Q: How does an antibody grip a site made mostly of loops, where arginines and lysines mingle with acids, histidines and a few hydrophobic side chains? The target is a cupin type-2 domain-containing protein from Chloroflexota, and the binder is an antibody Fv.

Target: MGVIHRLQSQEHGELRWEGVPVRAYGPENSRAKDATRQILIGNDEGAQNFHLRYFAVQPGGHTSLDQHAHDHGVYVLHGRARLRLGDEEHEVRAGDAIYIPGNEVHQFFALGDEAFGFLCVVPAKR

Starting design: VH: EVQLVQSGAEVKKPGESLKISCKGSGYTFEDYDDAWVRQMPGKGLEWMGMIEIIDDDDRYSPSFQGQVTISADKSITTAYLQWSSLKASDTAMYYCARAEESSGDSYEYWGQGTLVTVSS VL: DIVMTQTPLSSPVTLGQPASISCRSSQSLLDAENLGELSWLQQRPGQPPRLLIYKASNRASGVPDRFSGSGAGTDFTLKISRVEAEDVGVYYCMQDLIVPYTFGGGTKVEIK

Here is the predicted structure of the unmutated complex.
């Protein structure tokens, strides 16, 4: 049976969806700073093939330095960030689509005064 | 009080499957990662992999990729390490540890260990 | 993978004397906040590992002040100012900057 999470509001530049908890990205994880996640579509929805997550990073914050065997599809919803992708650095912004191959080191650093927010698609079984 | 309690020692034969467990208590289980560390007899520590429980995101050291599966069941606050076909070289002590405490990604909490013996 | 190299392999120490253990990483362990992502663990005989030091220099809860960690970047040191009988065991450094996390080979501390 399908599930709909309605976009409800924006709080401090962060989007919020009905029925989806906002969780700190690593609650006391020093590897990330001022970042949250919302699992929009995952195991609770019965997803079998992929998960869809939303991440928000407040100004001056960043995601953890990560490397996964699986790939990621990323779509930027709002804000700007400096992206470390392997040995390269890029500036990315709302509307950009980003493919992160398996085993590619990556980290996002929020830029400017607005929260940086993106969707991330990964395999359900990783 | 945070506790990680592992399942008991196992004696198995090569080719058999095995799933050992690590039950967490005293904390919100899905907010923390669970890691597994192998120690072969008389040897040092080897990081095998971990699972970010909230996102069901398991990651492995290259030496263990495809050799084991790490999983978790939030409903019973339990993480697992699983082999589909054991080898004699899998004989070792296996520890679970909780990552991401007030000290960051440091492993402050450890299970007591599960001894797995694989022999003909 | 980040390679962690520990020296010495064995450190026999007279009771009450200092001990010093070195750990070297194959690449810098500084994170985005300029903190060294290096932990020190103690494993007493027959016991699970125990966290001693995190972020290169911070003592974990309940760890005596005779244990201290120092270093940044690629070179790290664990010092025990006065070795006690209870300090016998194997000590490991571990990097937790990037997956896969990796351990040093261990240093056995024993009373001679």

A: It has to repay the cost of stripping water from charged groups by giving them partners, while fitting against the nonpolar patches. All structures and outcomes here are computed predictions rather than measurements. Numbering is sequential along each chain, without an antibody scheme. Each mutant is built on the template, the best design so far.

Q: Does heavy-chain p.Asp105Ala weaken or strengthen association with the target?

A: It is predicted to weaken it greatly. This CDR-H3 aspartate has no steady target contact, and the mutant cannot be placed reliably, so contacts do not explain the loss.

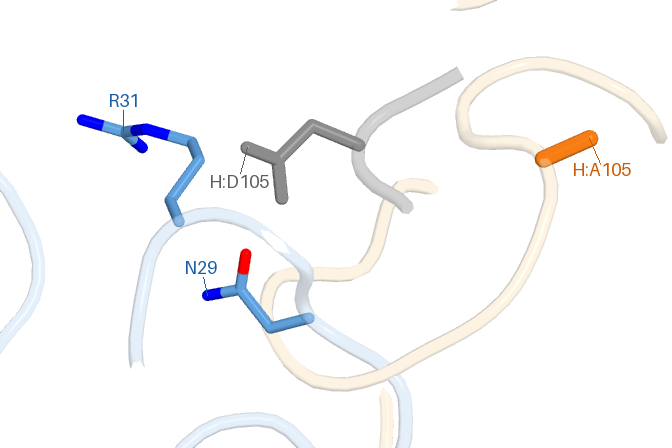
Heavy-chain p.Asp105Ala is laid onto the template's pose, with the old side chain gray, the new one orange and target Asn29 and Arg31 blue. In every panel, a dashed line is a polar contact in that particular model; the text follows the consensus of the predictions, so the two can differ.

Q: How does heavy-chain p.Asp57Ser stack up against the template?

A: Far behind in predicted binding. In CDR-H2, the aspartate hydrogen-bonds to target His68 and lies against target Arg126, forming a salt bridge. The mutant's position is uncertain, but a short, neutral serine cannot supply that charge pairing, which may explain the drop.

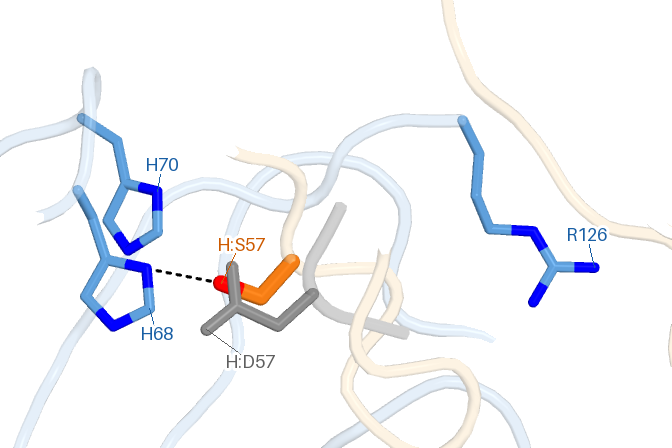
Heavy-chain p.Asp57Ser is shown with target His68, His70 and Arg126.

Q: How would heavy-chain p.Asp56Gln change engagement with the target?

A: It weakens modelled engagement. This CDR-H2 aspartate hydrogen-bonds to Asn43 in a target helix. Glutamine can also hydrogen-bond, so its extra length or missing charge may be the trouble, though no dependable pose confirms either.

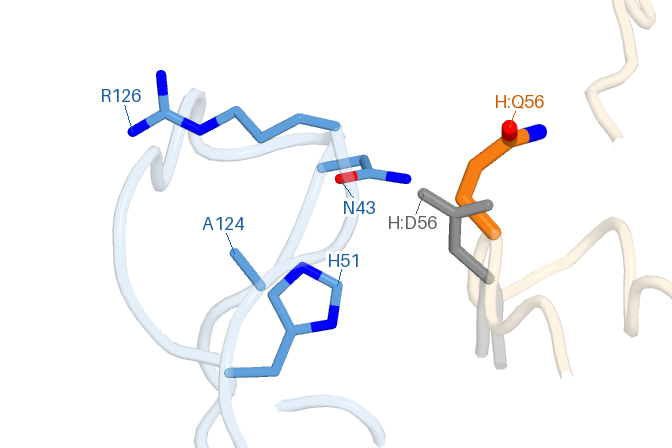
Heavy-chain p.Asp56Gln is shown with target Asn43, His51, Ala124 and Arg126.

Q: True or false: heavy-chain p.Asp105Tyr would cost some binding.

A: True, binding is predicted to fall. The aspartate has no lasting target partner, and the tyrosine's contacts are unresolved. Since small alanine and bulky tyrosine both lose, size alone seems an unlikely cause.

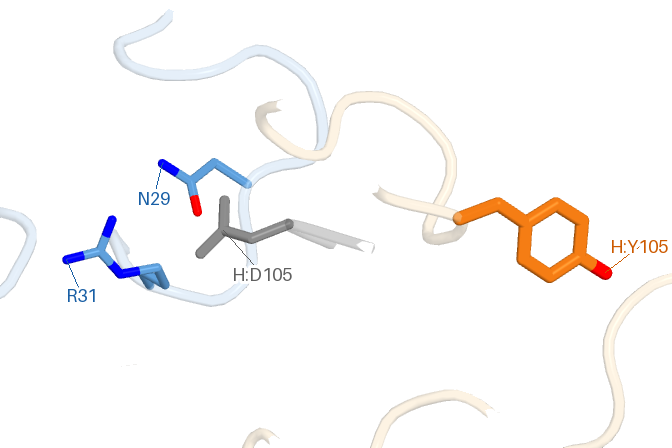
Heavy-chain p.Asp105Tyr is laid onto the template's pose beside target Asn29 and Arg31.

Q: Is heavy-chain p.Gly104Gln deleterious to binding?

A: Yes, according to the prediction. This CDR-H3 glycine only grazes target Asn29 and Ser30, and the mutant has no trustworthy placement. Glycine fits tight spaces and permits unusual backbone angles, either of which the loop may need.

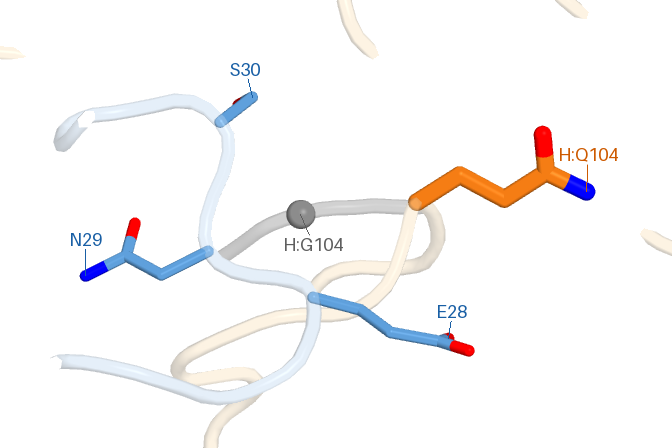
Heavy-chain p.Gly104Gln is laid onto the template's pose beside target Glu28, Asn29 and Ser30.

Q: Does heavy-chain p.Asp31Glu + p.Gly104His weaken or strengthen association?

A: It weakens computed association. Heavy-chain Asp31, in CDR-H1, brushes target Arg23, and glutamate lengthens it while keeping the charge. Histidine adds a ring where the glycine skims target Asn29 and Ser30. The new arrangement is unclear, and neither replacement can be blamed separately.

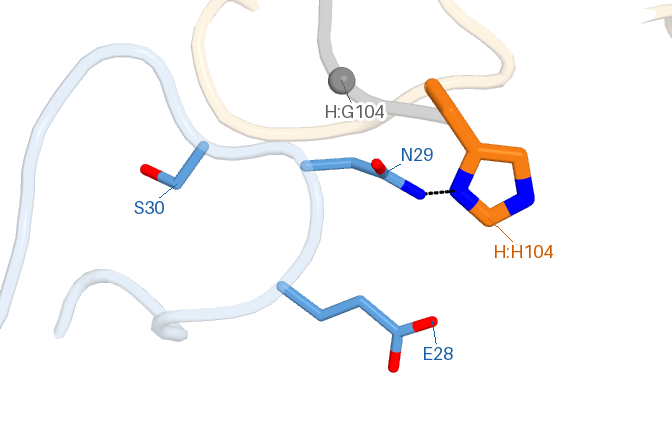
Heavy-chain p.Gly104His is shown with target Glu28, Asn29 and Ser30.

Q: Where does heavy-chain p.Ile54Tyr stand against the template?

A: Ahead in predicted binding, so it becomes the template. Like isoleucine, this CDR-H2 tyrosine rests against target Arg23, and its aromatic face may better suit arginine's flat, charged end. Nearby contacts shift too: heavy-chain Asp56 gains packing against target Lys125, while salt bridges disappear between heavy-chain Glu52 and target Arg37 and between heavy-chain Asp55 and target Arg53.

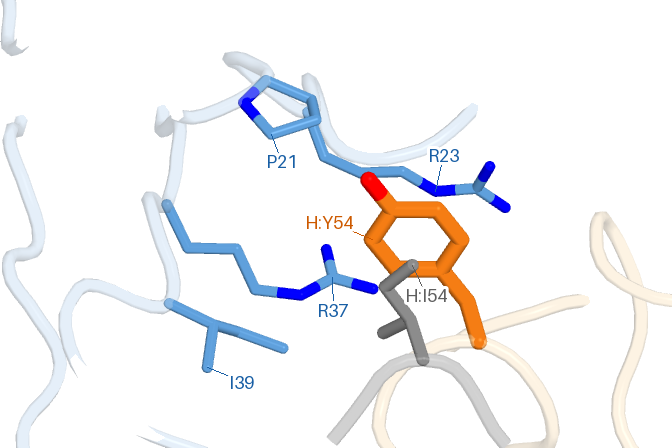
Heavy-chain p.Ile54Tyr is shown with target Pro21, Arg23, Arg37 and Ile39.

Q: How would heavy-chain p.Glu101Tyr + light-chain p.Ala32Val change engagement?

A: It sharply weakens predicted engagement. The CDR-H3 glutamate forms salt bridges with target Arg23 and Arg37, while the CDR-L1 alanine nestles against target His62 and Phe109. No convincing pose emerges, and lost charge, added bulk or both could be responsible.

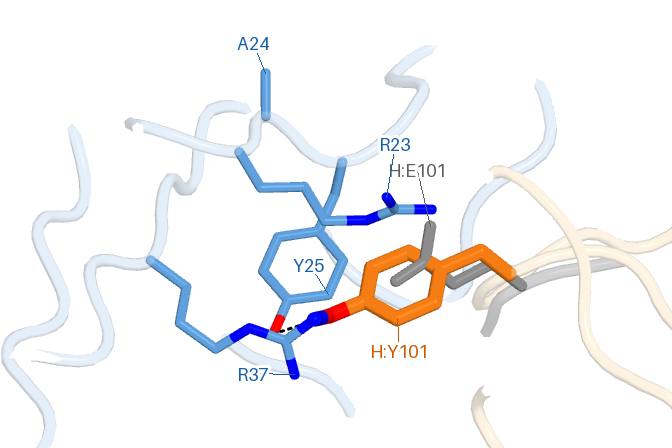
Heavy-chain p.Glu101Tyr is shown with target Arg23, Ala24, Tyr25 and Arg37.

Q: True or false: heavy-chain p.Gly104Asp would cost binding.

A: True, and the expected loss is large. The glycine has no stable target contact in this template, and the mutant's placement is doubtful. Every mutant with a side chain here falls behind, which suggests a constraint on loop shape or space.

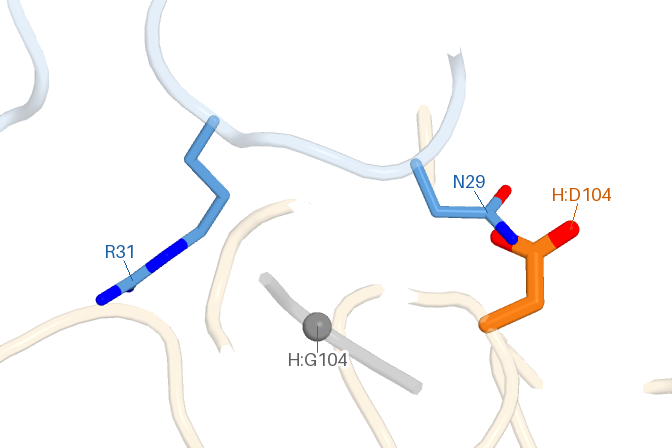
Heavy-chain p.Gly104Asp is laid onto the template's pose beside target Asn29 and Arg31.

Q: Is heavy-chain p.Asp56Ser deleterious?

A: Yes, modelled binding declines. The aspartate hydrogen-bonds to target Asn43 and holds target Lys125 through packing, a backbone hydrogen bond and a salt bridge. Serine still lies against that lysine and bonds to its backbone, but loses the salt bridge and the asparagine contact, suggesting that the carboxylate matters. Elsewhere, heavy-chain Tyr54 gains packing with target Ile39, and light-chain Ile98 loses it with target Asp66.

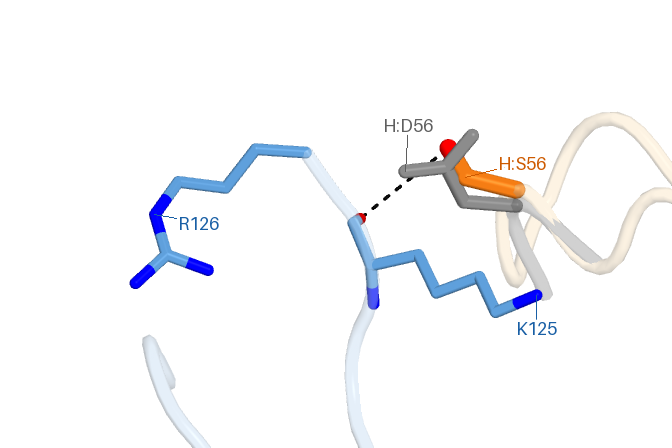
Heavy-chain p.Asp56Ser is shown near target Lys125 and Arg126, with the template laid onto the mutant's pose.

Q: Does heavy-chain p.Asp105Ser + light-chain p.Val99Ala weaken or strengthen association?

A: It strengthens predicted association, and both replacements enter the template. The serine, like the aspartate, makes no steady target contact, and the CDR-L3 alanine, like the valine, just grazes target Gln67. Heavy-chain Tyr54 gains packing against target Ile39. Smaller side chains may let the loops settle, but the contacts explain little, and neither replacement earns the credit alone.

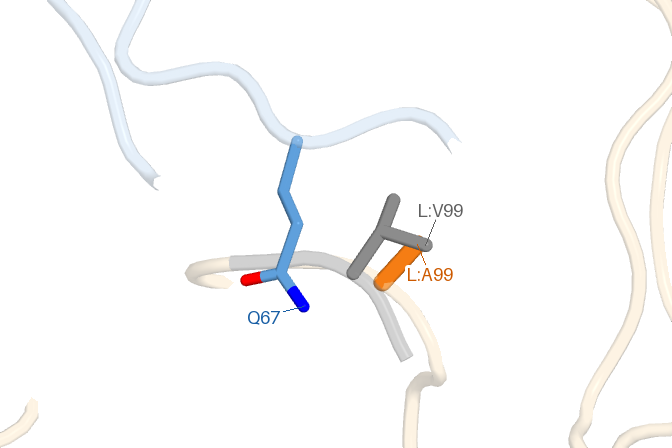
Light-chain p.Val99Ala is shown with target Gln67.

Q: How does heavy-chain p.Asp56Ser + p.Glu101His compare with the template?

A: Far behind in computed binding. The aspartate bonds to target Asn43 and pairs with target Lys125, while the glutamate pairs with target Arg37. The mutant cannot be positioned with confidence, but removing both acids plausibly leaves this basic surface poorly matched.

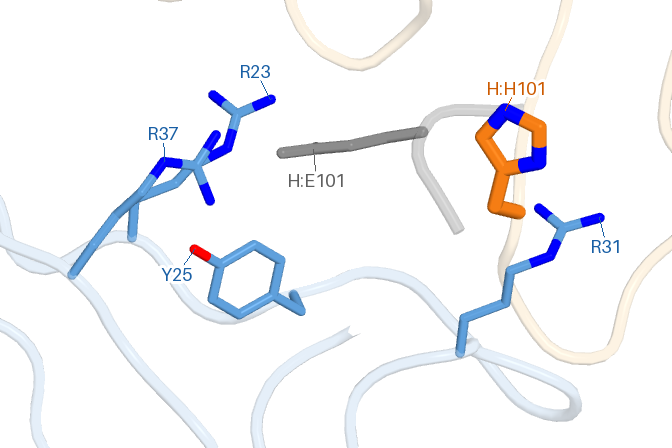
Heavy-chain p.Glu101His is laid onto the template's pose beside target Arg23, Tyr25, Arg31 and Arg37.

Q: What would heavy-chain p.Glu101Tyr alone do to engagement?

A: It is predicted to weaken it. The salt bridge to target Arg37 gives way to a backbone hydrogen bond with target Arg31. Heavy-chain Glu52 takes up pairing with target Arg37, while heavy-chain Asp57 loses its hydrogen bond to target His68. The new contacts apparently do not compensate, and every mutant lacking this glutamate fares worse.

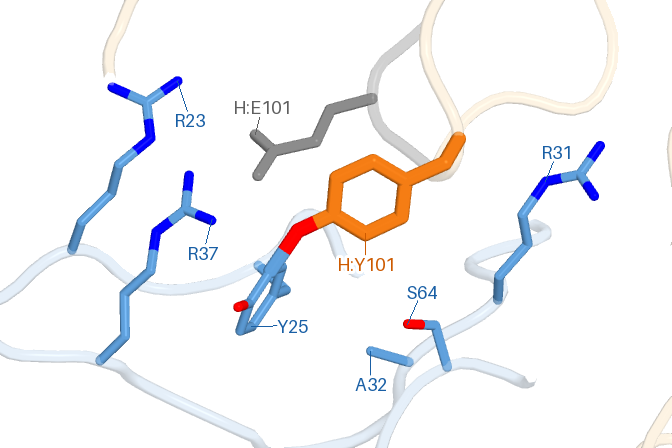
Heavy-chain p.Glu101Tyr is shown with target residues including Arg23, Tyr25, Arg31 and Arg37.

Q: True or false: light-chain p.Leu97Val would cost binding.

A: True, with a large predicted loss. The CDR-L3 leucine makes hydrophobic contact with target Leu65. Valine is also nonpolar, but is shorter and branches nearer the backbone, so it may not reach. Without a reliable pose, that remains an inference.

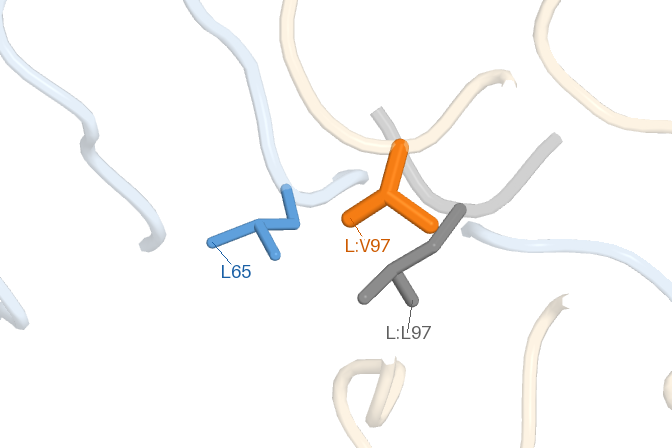
Light-chain p.Leu97Val is shown with target Leu65.

Q: Is light-chain p.Glu37Leu deleterious?

A: No, it is predicted to be advantageous, and it joins the template. The CDR-L1 glutamate forms a salt bridge with target Arg31, which leucine scarcely reaches. Meanwhile, light-chain Ala99 gains a backbone hydrogen bond to target Gln67. Perhaps the old salt bridge does not repay the cost of dehydrating its charges, or leucine lets the neighboring loop sit better.

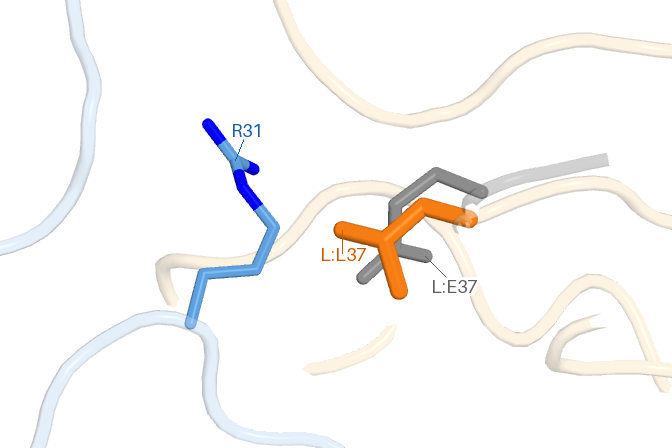
Light-chain p.Glu37Leu is shown with target Arg31.

Q: Does light-chain p.Ala32Val alone weaken or strengthen association?

A: It weakens modelled association. Alanine fits against target His62 and Phe109, whereas valine keeps only the phenylalanine contact. The branched side chain may be too bulky to sit against both rings.

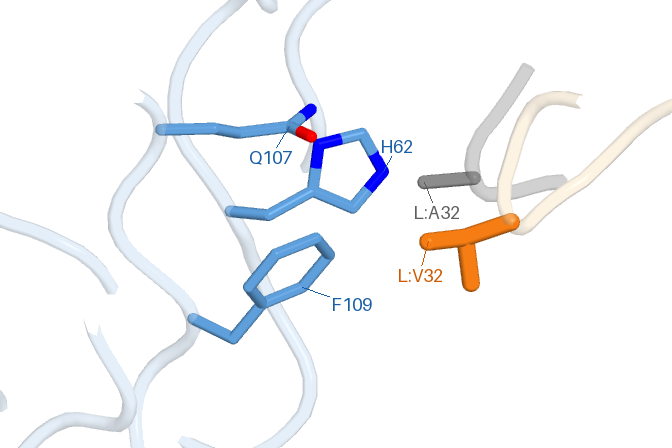
Light-chain p.Ala32Val is shown with target His62, Gln107 and Phe109.

Q: How does heavy-chain p.Asp56Ser + light-chain p.Ala32Val stack up?

A: Far behind the template in predicted binding. The aspartate hydrogen-bonds to target Asn43 and forms salt bridges with target Lys125 and Arg126, while serine merely brushes the asparagine and lysine. Valine again keeps target Phe109 but loses target His62, as does the hydrogen bond from light-chain Glu33. Target Lys125 gains a salt bridge with heavy-chain Asp57 and trades packing for a backbone hydrogen bond with heavy-chain Asp58. Each replacement also loses alone, so their costs probably accumulate.

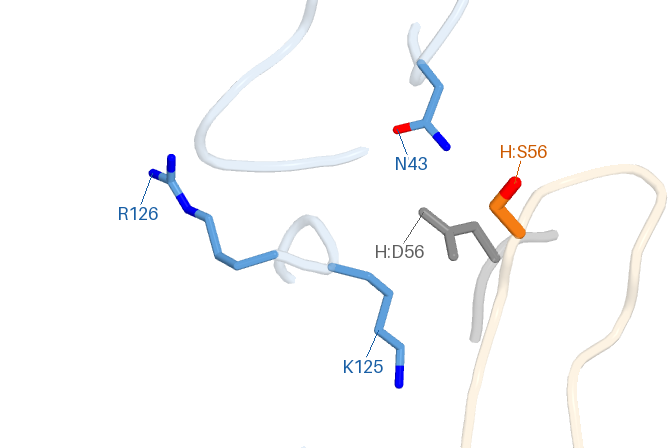
Heavy-chain p.Asp56Ser is shown with target Asn43, Lys125 and Arg126.

Q: Which design is best overall?

A: The one carrying heavy-chain p.Ile54Tyr + p.Asp105Ser and light-chain p.Glu37Leu + p.Val99Ala. Its predicted binding is far better than the starting design's, with moderate confidence in the modelled interface.

Final design: VH: EVQLVQSGAEVKKPGESLKISCKGSGYTFEDYDDAWVRQMPGKGLEWMGMIEIYDDDDRYSPSFQGQVTISADKSITTAYLQWSSLKASDTAMYYCARAEESSGSSYEYWGQGTLVTVSS VL: DIVMTQTPLSSPVTLGQPASISCRSSQSLLDAENLGLLSWLQQRPGQPPRLLIYKASNRASGVPDRFSGSGAGTDFTLKISRVEAEDVGVYYCMQDLIAPYTFGGGTKVEIK

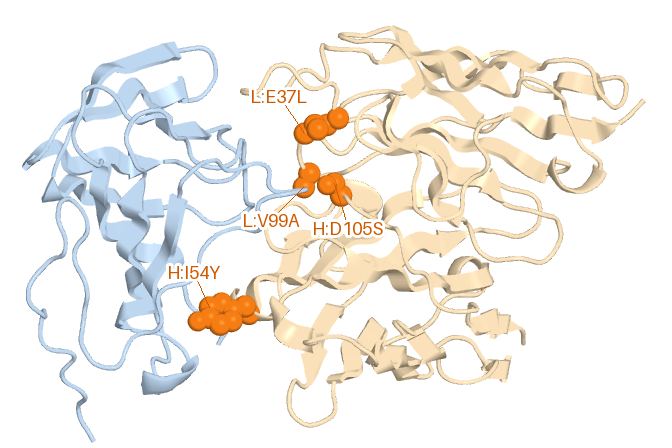
The final complex shows the target in pale blue, the binder in pale orange and the side chains that differ from the start as orange spheres.

Q: What does this target want from a binder?

A: The predictions favor heavy-chain acids facing its basic residues. Heavy-chain Asp31, Asp55 and Glu101 between them pair with target Arg23 and Arg37, while heavy-chain Asp56 and Asp58 cover target Lys125 and Arg126. Heavy-chain Asp57 hydrogen-bonds to target His68, heavy-chain Arg59 pairs with target Asp66, and aromatic heavy-chain Tyr54 lies against target Arg23 and Ile39.

From the light chain, they favor closely sized nonpolar side chains: small light-chain Ala32 against target His62 and Phe109, and light-chain Leu97 and Ile98 around target Leu65. Light-chain Glu33 adds a salt bridge to target Lys33, and light-chain Tyr101 a hydrogen bond to target Arg31.

They disfavor removing the acids at heavy-chain 56, 57 and 101, adding a side chain at heavy-chain 104, enlarging light-chain 32 or shortening light-chain 97. Charge pairing has to be judged position by position, however, since at light-chain 37 the predictions prefer leucine to a glutamate that forms a salt bridge.